# Edits to an antibody Fv modelled against ZapA

The target is cell division protein ZapA from a Gammaproteobacteria bacterium.

Target sequence: MTRSNNTVKVHILEKEYQIACPPEERDAVLSSARRLDERMQELRDSRAVLGLERIAVMAALSLTNELQQQELRADALARSIQTRVDSMIHRVDSVIEDN

Starting Fv, numbered sequentially along each chain: VH: EVKLLESGPGLVAPSESLSITCTISGFSSTDQESSWIRQPPGKGLEWLGVIYGETDTYFNSLFKSRLSITRDNSKSQVFLEMDSLQTDDTAMYYCAKLNDDNNKYYWGQGTSVTVSS VL: EIVMTQSPKFMSTSIGDRVNITCKATQNASFIVTWYQQKPGQSPQALIFLASLRHTGVPARFTGSGSGTDFTLTINNVKSEDLADYFCLQQKGSEQTFGSGTKLEIK

Backbone model:
Amino acid sequence: MTRSNNTVKVHILEKEYQIACPPEERDAVLSSARRLDERMQELRDSRAVLGLERIAVMAALSLTNELQQQELRADALARSIQTRVDSMIHRVDSVIEDN
Amino acid sequence: EVKLLESGPGLVAPSESLSITCTISGFSSTDQESSWIRQPPGKGLEWLGVIYGETDTYFNSLFKSRLSITRDNSKSQVFLEMDSLQTDDTAMYYCAKLNDDNNKYYWGQGTSVTVSS
Amino acid sequence: EIVMTQSPKFMSTSIGDRVNITCKATQNASFIVTWYQQKPGQSPQALIFLASLRHTGVPARFTGSGSGTDFTLTINNVKSEDLADYFCLQQKGSEQTFGSGTKLEIK
Repeated sequence: MTRSNNTVKVHILEKEYQIACPPEERDAVLSSARRLDERMQELRDSRAVLGLERIAVMAALSLTNELQQQELRADALARSIQTRVDSMIHRVDSVIEDN
Repeated sequence: EVKLLESGPGLVAPSESLSITCTISGFSSTDQESSWIRQPPGKGLEWLGVIYGETDTYFNSLFKSRLSITRDNSKSQVFLEMDSLQTDDTAMYYCAKLNDDNNKYYWGQGTSVTVSS
Repeated sequence: EIVMTQSPKFMSTSIGDRVNITCKATQNASFIVTWYQQKPGQSPQALIFLASLRHTGVPARFTGSGSGTDFTLTINNVKSEDLADYFCLQQKGSEQTFGSGTKLEIK
């Protein structure tokens, strides 16, 4: 009865793609397609990259590099939080020993 | 293997016109961007304009009334024309072209143009 | 027109140092930015394209970052052969614009 909800249509550079997708993932797939489409449109409009295949590869490389930068930032934040937690544990240990 | 070579007049009198030819070889595609850039002595780079495909051109708005860019794909040449030269148009003039295979802009070695009486 | 404000104009550094060169765009340049190196007496050579992708043959100590209006070229572990002028170029608009340039000197 709800089997028709197992696909989503996305548009990337005015081409339609049909993607297998459970209903709970539809919004995430649509959001991902929009982000990719925007990046590919910017490459096309700048004319720095000619041809759909090259535009797609350069968009993917750019997005992957951005993801890597975000992962490095998240790792740095996690280490900073761990250092602060360790310092707090050391202070608590000092107080406990005084008693 | 990829080559660009600028050929120009060297010396131009004030108020005269400049014609520079860029001869290009070693590229797999001719429909990608070809551009012109200049560099006055001791100064930075100034983008002059670009041609895409056969006739689609865009120019630096400061120079557009004086510039023309054309190409002849049968000879693998791109041409820069500039009118009404003055002494501050003295510069090294470069052509550059996008190589589709690696998304890299290749530049010629440049041709020096001096505007002097 | 998108104006690229590049800084610093001049930088003197030592071998092994880390150098940051910035370009700020007056309007969104997205990620369509190229970094150029121009060694003395030579034509410019492209180092980084699409803000962060390194061309083949460019040492890994050159990294590009940023998007939108703020862009950075970082040179880690500076070497004597890095003596050059450096320029950013935005290519998002139909009218492309260079930054004013950074002269890097090695002590």

All structures and outcomes described here come from computational prediction, not from measurement.

## 1. VL Ser30Glu

VL Ser30Glu, in CDR-L1, is predicted to be neutral, so the starting design remains the current lead. Serine rests against target Glu42, and glutamate keeps this contact while bringing a like charge close. The expected repulsion carries no evident cost, perhaps because the flexible side chains can adjust.

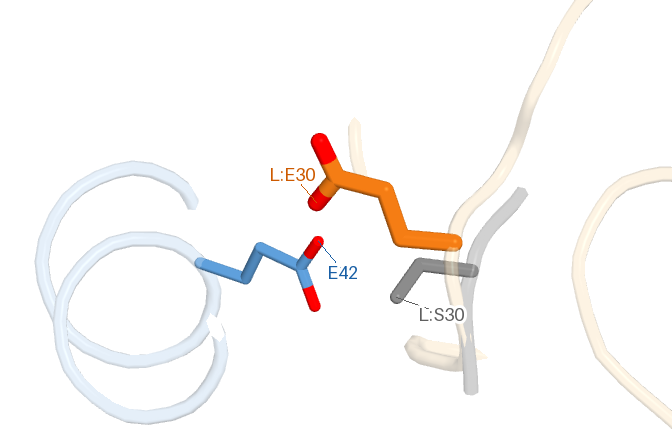
VL Ser30Glu is shown with the old side chain in gray, the new one in orange and target Glu42 in blue. Here and below, any dashes link polar atoms that lie close in one sampled model; only those that persist from model to model count as bonds in the text.

## 2. VH Tyr52Gly

The CDR-H2 edit VH Tyr52Gly is predicted to weaken binding and is not kept. Tyrosine lies against Arg47 in a target loop, whereas the glycine variant cannot be placed reliably. Aromatic rings suit the flat guanidinium group of arginine, so loss of that surface is a plausible cause.

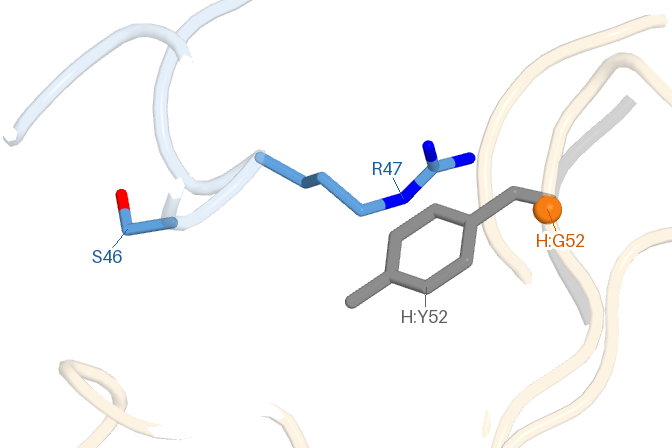
VH Tyr52Gly is shown with target Ser46 and Arg47.

## 3. VL Ser30Ala and VL Gly93Asn

With VL Ser30Ala and VL Gly93Asn, the Fv is predicted to bind more tightly and becomes the current lead. Alanine meets target Glu42 as serine does, and position 93 in CDR-L3 makes no persistent target contact with either residue. The contacts do not explain the gain, and neither edit can be credited alone.

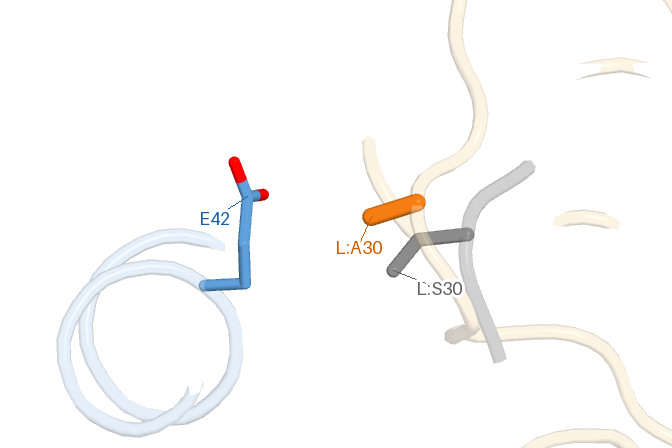
VL Ser30Ala is shown beside target Glu42.

## 4. VH Asn102Asp

Predicted binding is essentially unchanged by VH Asn102Asp, and the current lead stands. Neither residue at this CDR-H3 position engages the target steadily, so the added negative charge appears to have no partner.

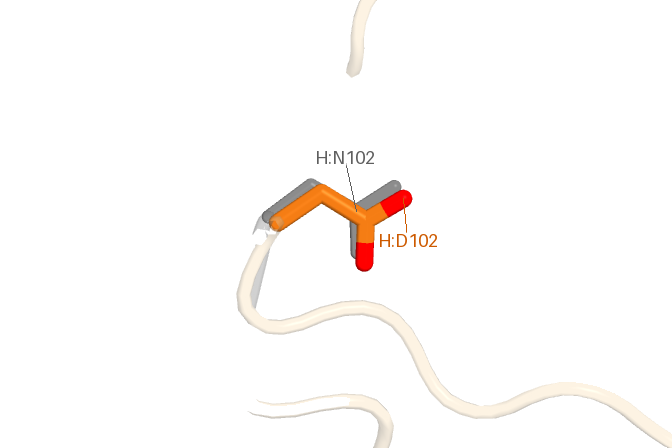
VH Asn102Asp is shown, with no target residue near enough to draw.

## 5. VH Glu33Ser and VL Leu53Phe

Together, VH Glu33Ser and VL Leu53Phe are predicted to be deleterious, and both are dropped. In CDR-H1, glutamate only grazes target Arg47, while serine hydrogen-bonds to its backbone. In CDR-L2, phenylalanine covers target Leu61 and Asn65 as leucine does.

Elsewhere, VH Asn103 gains contact with target Met58, but VL Ala30 loses contact with target Glu42, VL Lys92 loses its salt bridge to that residue, and VL Ser52 loses its backbone hydrogen bond to target Asn65. The bulkier ring may shift VL along the target, although the edits are not tested separately.

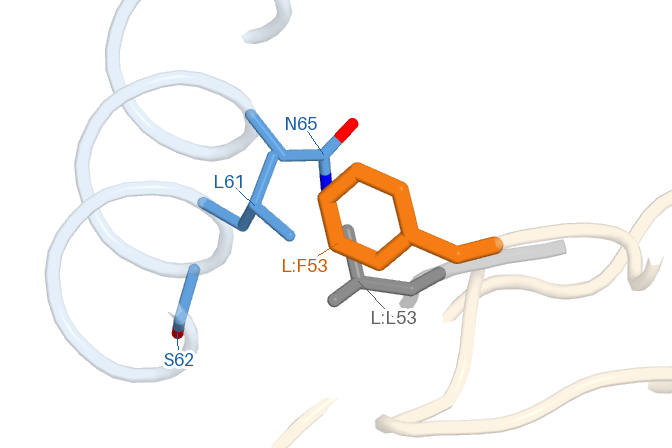
VL Leu53Phe is shown with target Leu61, Ser62 and Asn65.

## 6. VH Gln32Ala and VL Ile32Leu

The variant carrying VH Gln32Ala and VL Ile32Leu is, by the model, about as likely to bind as the current lead, which is retained. VH position 32 stays in marginal contact with target Leu50, and VL Leu32 meets target Glu42 and Ser46 as isoleucine does. New contacts join VH Asp100 to target Leu50, VH Asn103 to target Met58 and VL Lys92 to target Glu42, without net benefit.

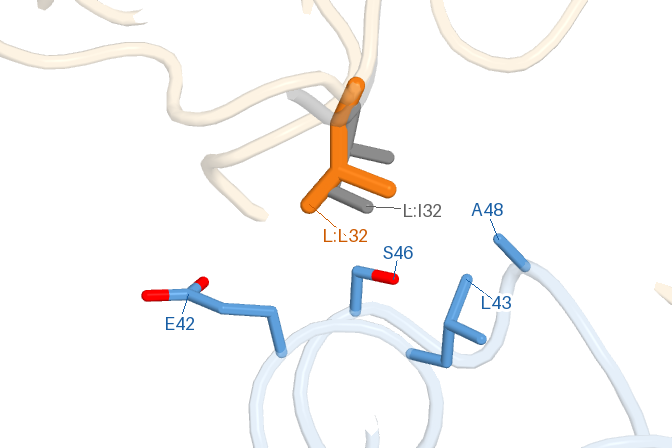
VL Ile32Leu is shown among target Glu42, Leu43, Ser46 and Ala48.

## 7. VL Phe49Tyr and VL Ser52Met

Combining VL Phe49Tyr with VL Ser52Met is predicted to be neutral, and neither is adopted. At framework position 49, tyrosine turns a glancing contact with target Met58 into fuller packing. Methionine in CDR-L2 gives up serine's hydrogen bonds to target Asn65 and lies against target Asn65 and Glu66. Added packing may offset the lost polar interactions.

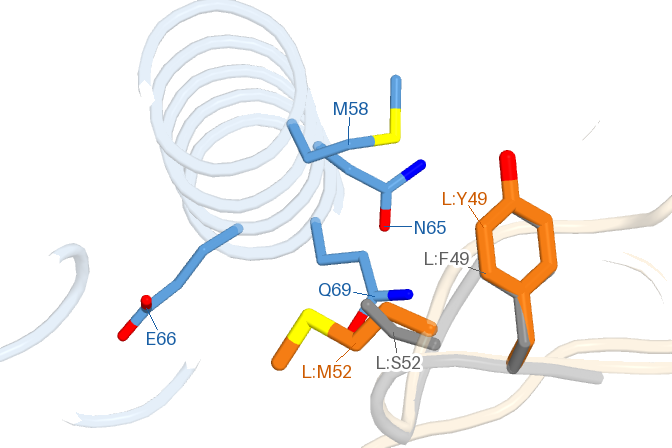
VL Ser52Met and VL Phe49Tyr are shown with target Met58, Asn65, Glu66 and Gln69.

## 8. VH Gln32Ala

On its own, VH Gln32Ala is predicted to strengthen binding, and it joins the current lead. Both residues only brush target Leu50, so the contacts offer no direct explanation. A small nonpolar side chain may be easier to accommodate near leucine than a flexible amide. Comparison with variant 6 suggests that VL Ile32Leu cancels the benefit there.

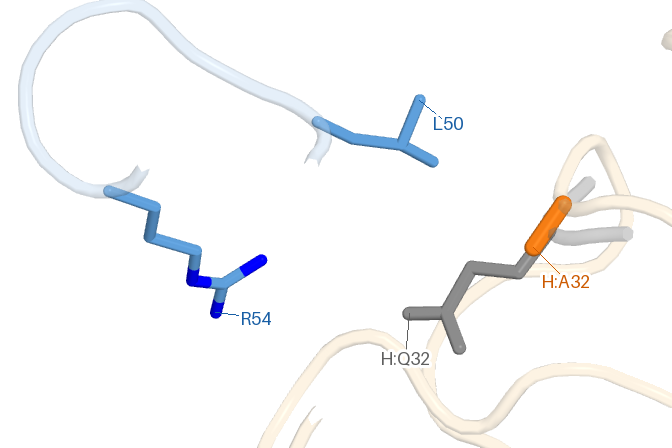
VH Gln32Ala is shown with target Leu50 and Arg54.

## 9. VH Glu54Asp

VH Glu54Asp leaves predicted binding about the same and is not carried forward. The edit shortens a CDR-H2 side chain while preserving its charge, and neither form has a lasting contact with the target.

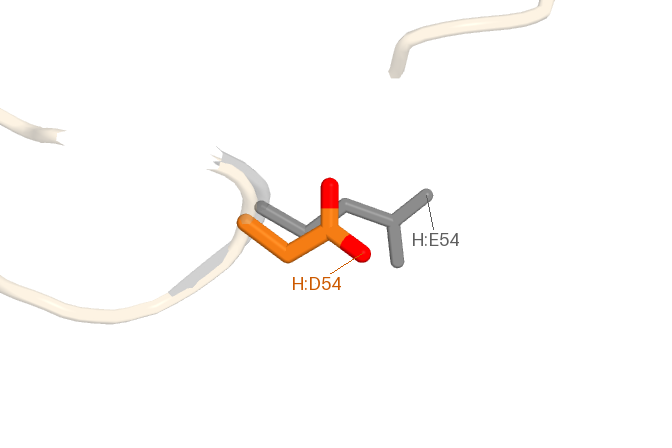
VH Glu54Asp is shown, with no target residue in drawing range.

## 10. VL Ile32Leu and VL Ser52Thr

A variant with VL Ile32Leu and VL Ser52Thr is predicted to bind more weakly and is set aside. In the current lead, isoleucine contacts target Ser46, and leucine also reaches target Glu42. Threonine preserves serine's hydrogen bonds to target Asn65. No lost contact accounts for the result, though altered branching at either position may fit less well against the target helices.

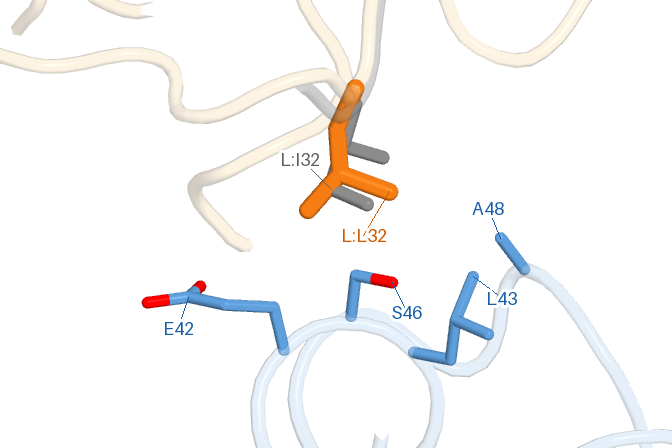
VL Ile32Leu is shown with target Glu42, Leu43, Ser46 and Ala48.

## 11. VH Asn103Gln

The CDR-H3 edit VH Asn103Gln is predicted to be neutral, leaving the current lead in place. Asparagine sits against target Met58, and the longer glutamine extends to target Val49 as well. This extra reach apparently adds little in this background.

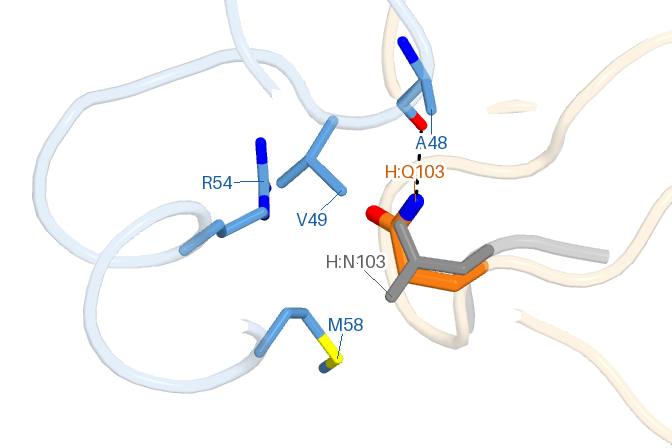
VH Asn103Gln is shown with target Ala48, Val49, Arg54 and Met58.

## 12. VH Tyr58Trp and VH Leu98Phe

By the model, VH Tyr58Trp with VH Leu98Phe makes the Fv far less likely to bind, and the pair is discarded. Beforehand, VH Tyr58 in CDR-H2 skims target Arg47, and VH Leu98 in CDR-H3 skims target Arg47 and Ala48. The variant has no dependable modelled arrangement, so its contacts are unknown. Both edits add bulk near the same target loop, and either may crowd it.

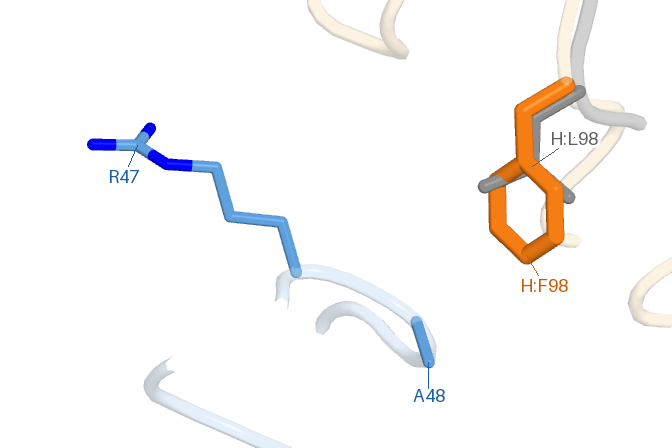
VH Leu98Phe is shown beside target Arg47 and Ala48.

## 13. VH Glu33Pro and VH Asn103Gln

VH Glu33Pro with VH Asn103Gln is predicted to be beneficial, and both enter the current lead. Proline trades glutamate's faint contact with target Arg47 for packing against target Leu50, a good match for its nonpolar ring. Glutamine again contacts target Val49 in addition to Met58. The gain comes despite the loss of salt bridges from VH Asp100 and Asp101 to target Arg54. Because the glutamine edit alone is neutral in variant 11, proline appears to be needed, acting either alone or with it.

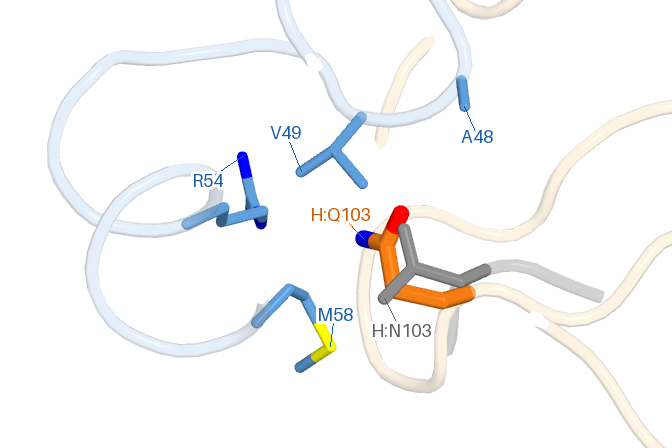
VH Asn103Gln is shown among target Ala48, Val49, Arg54 and Met58.

## 14. VH Tyr52Phe

With VH Tyr52Phe, the Fv is predicted to bind about as tightly as before, and tyrosine stays. Either ring rests against target Arg47. Taken with variant 2, this suggests that the aromatic surface matters and the hydroxyl is dispensable.

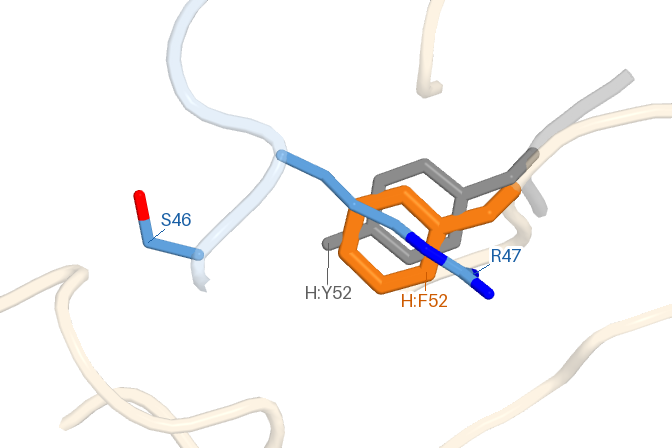
VH Tyr52Phe is shown with target Ser46 and Arg47.

## 15. VL Ser94Gly

VL Ser94Gly is predicted to be deleterious and is not retained. Neither residue holds a stable contact with the target, so the interface does not explain the loss. Glycine may loosen CDR-L3, which also carries VL Lys92.

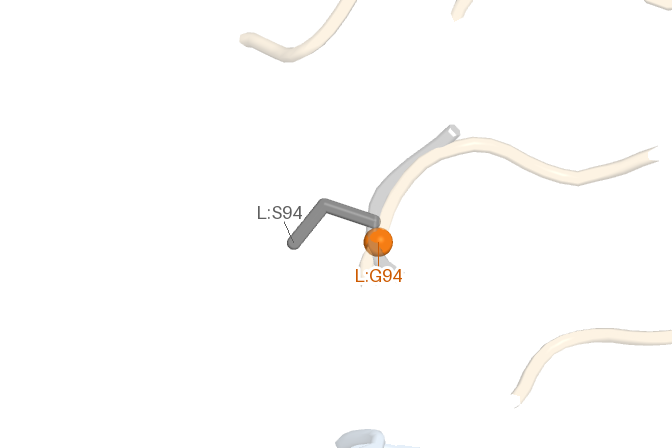
VL Ser94Gly is shown, with no target residue close enough to include.

## 16. VH Tyr52Gln and VL Ile32Leu

Pairing VH Tyr52Gln with VL Ile32Leu is predicted to weaken binding greatly, and the current lead is kept. Glutamine still contacts target Arg47, but that arginine loses its salt bridge with VH Asp56 and gains packing and a hydrogen bond with VH Tyr58. Leucine again adds target Glu42 to the contact with target Ser46. The ring may help hold the arginine toward VH Asp56, although the leucine edit may share responsibility.

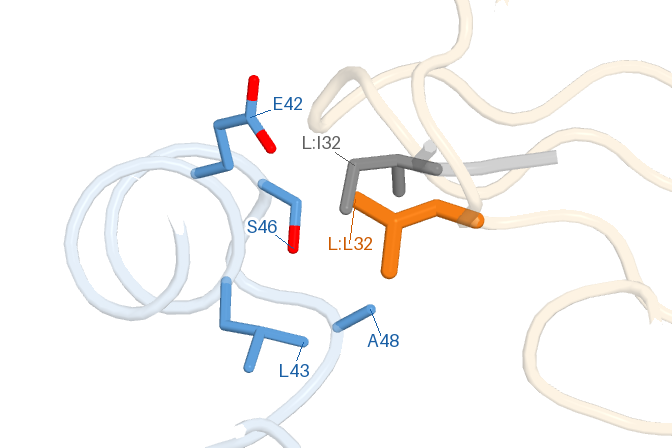
VL Ile32Leu is shown near target Glu42, Leu43, Ser46 and Ala48.

## Final design and target preferences

The best design overall is variant 13, which carries VH Gln32Ala, Glu33Pro and Asn103Gln with VL Ser30Ala and Gly93Asn. It is predicted to bind far more tightly than the starting Fv, with moderate confidence in the modelled interface.

Final Fv: VH: EVKLLESGPGLVAPSESLSITCTISGFSSTDAPSSWIRQPPGKGLEWLGVIYGETDTYFNSLFKSRLSITRDNSKSQVFLEMDSLQTDDTAMYYCAKLNDDNQKYYWGQGTSVTVSS VL: EIVMTQSPKFMSTSIGDRVNITCKATQNAAFIVTWYQQKPGQSPQALIFLASLRHTGVPARFTGSGSGTDFTLTINNVKSEDLADYFCLQQKNSEQTFGSGTKLEIK

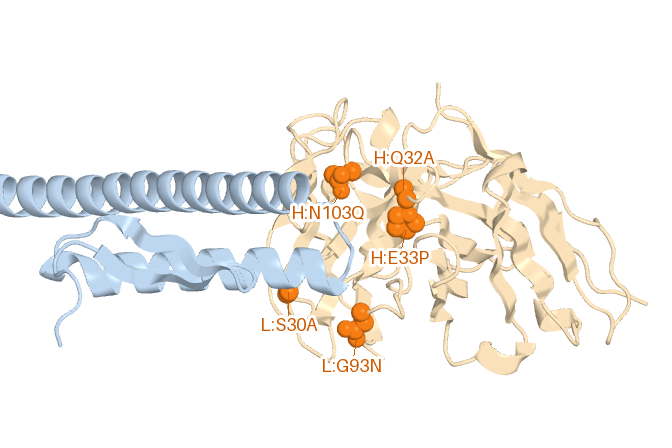
The final complex is shown with the target in pale blue, the Fv in pale orange and side chains that differ from the start as orange spheres.

At the target loop from Arg47 to Leu50, the predictions favor an aromatic ring at VH 52 and the acidic VH Asp56 around the arginine. Compact nonpolar residues, VH Ala32 and Pro33, suit the neighborhood of target Leu50. VH Gln103 spans target Val49 and Met58, while VH Asp100 holds target Arg54 through packing and a backbone hydrogen bond. Salt bridges to Arg54 appear dispensable.

Along the target helices, the favored design presents mostly hydrophobic side chains, though their individual contributions are not isolated. VL Phe31 meets target Arg39, Glu42 and Leu43, and VL Ile32 meets target Ser46. VL Phe49 and Leu50 cover target Met58, and VL Leu53 lies along target Leu61, Ser62 and Asn65. Polar contacts complete the surface: VL Ser52 hydrogen-bonds to target Asn65, and VL Lys92 forms a salt bridge with target Glu42, which the small VL Ala30 also touches.

The predictions disfavor removing the ring at VH 52 and placing glycine at VL 94. On the less direct evidence of paired edits, they also disfavor leucine at VL 32, enlarging VH 58 and 98 together, and combining VL Phe53 with VH Ser33. Additional contacts alone do not reliably bring tighter predicted binding.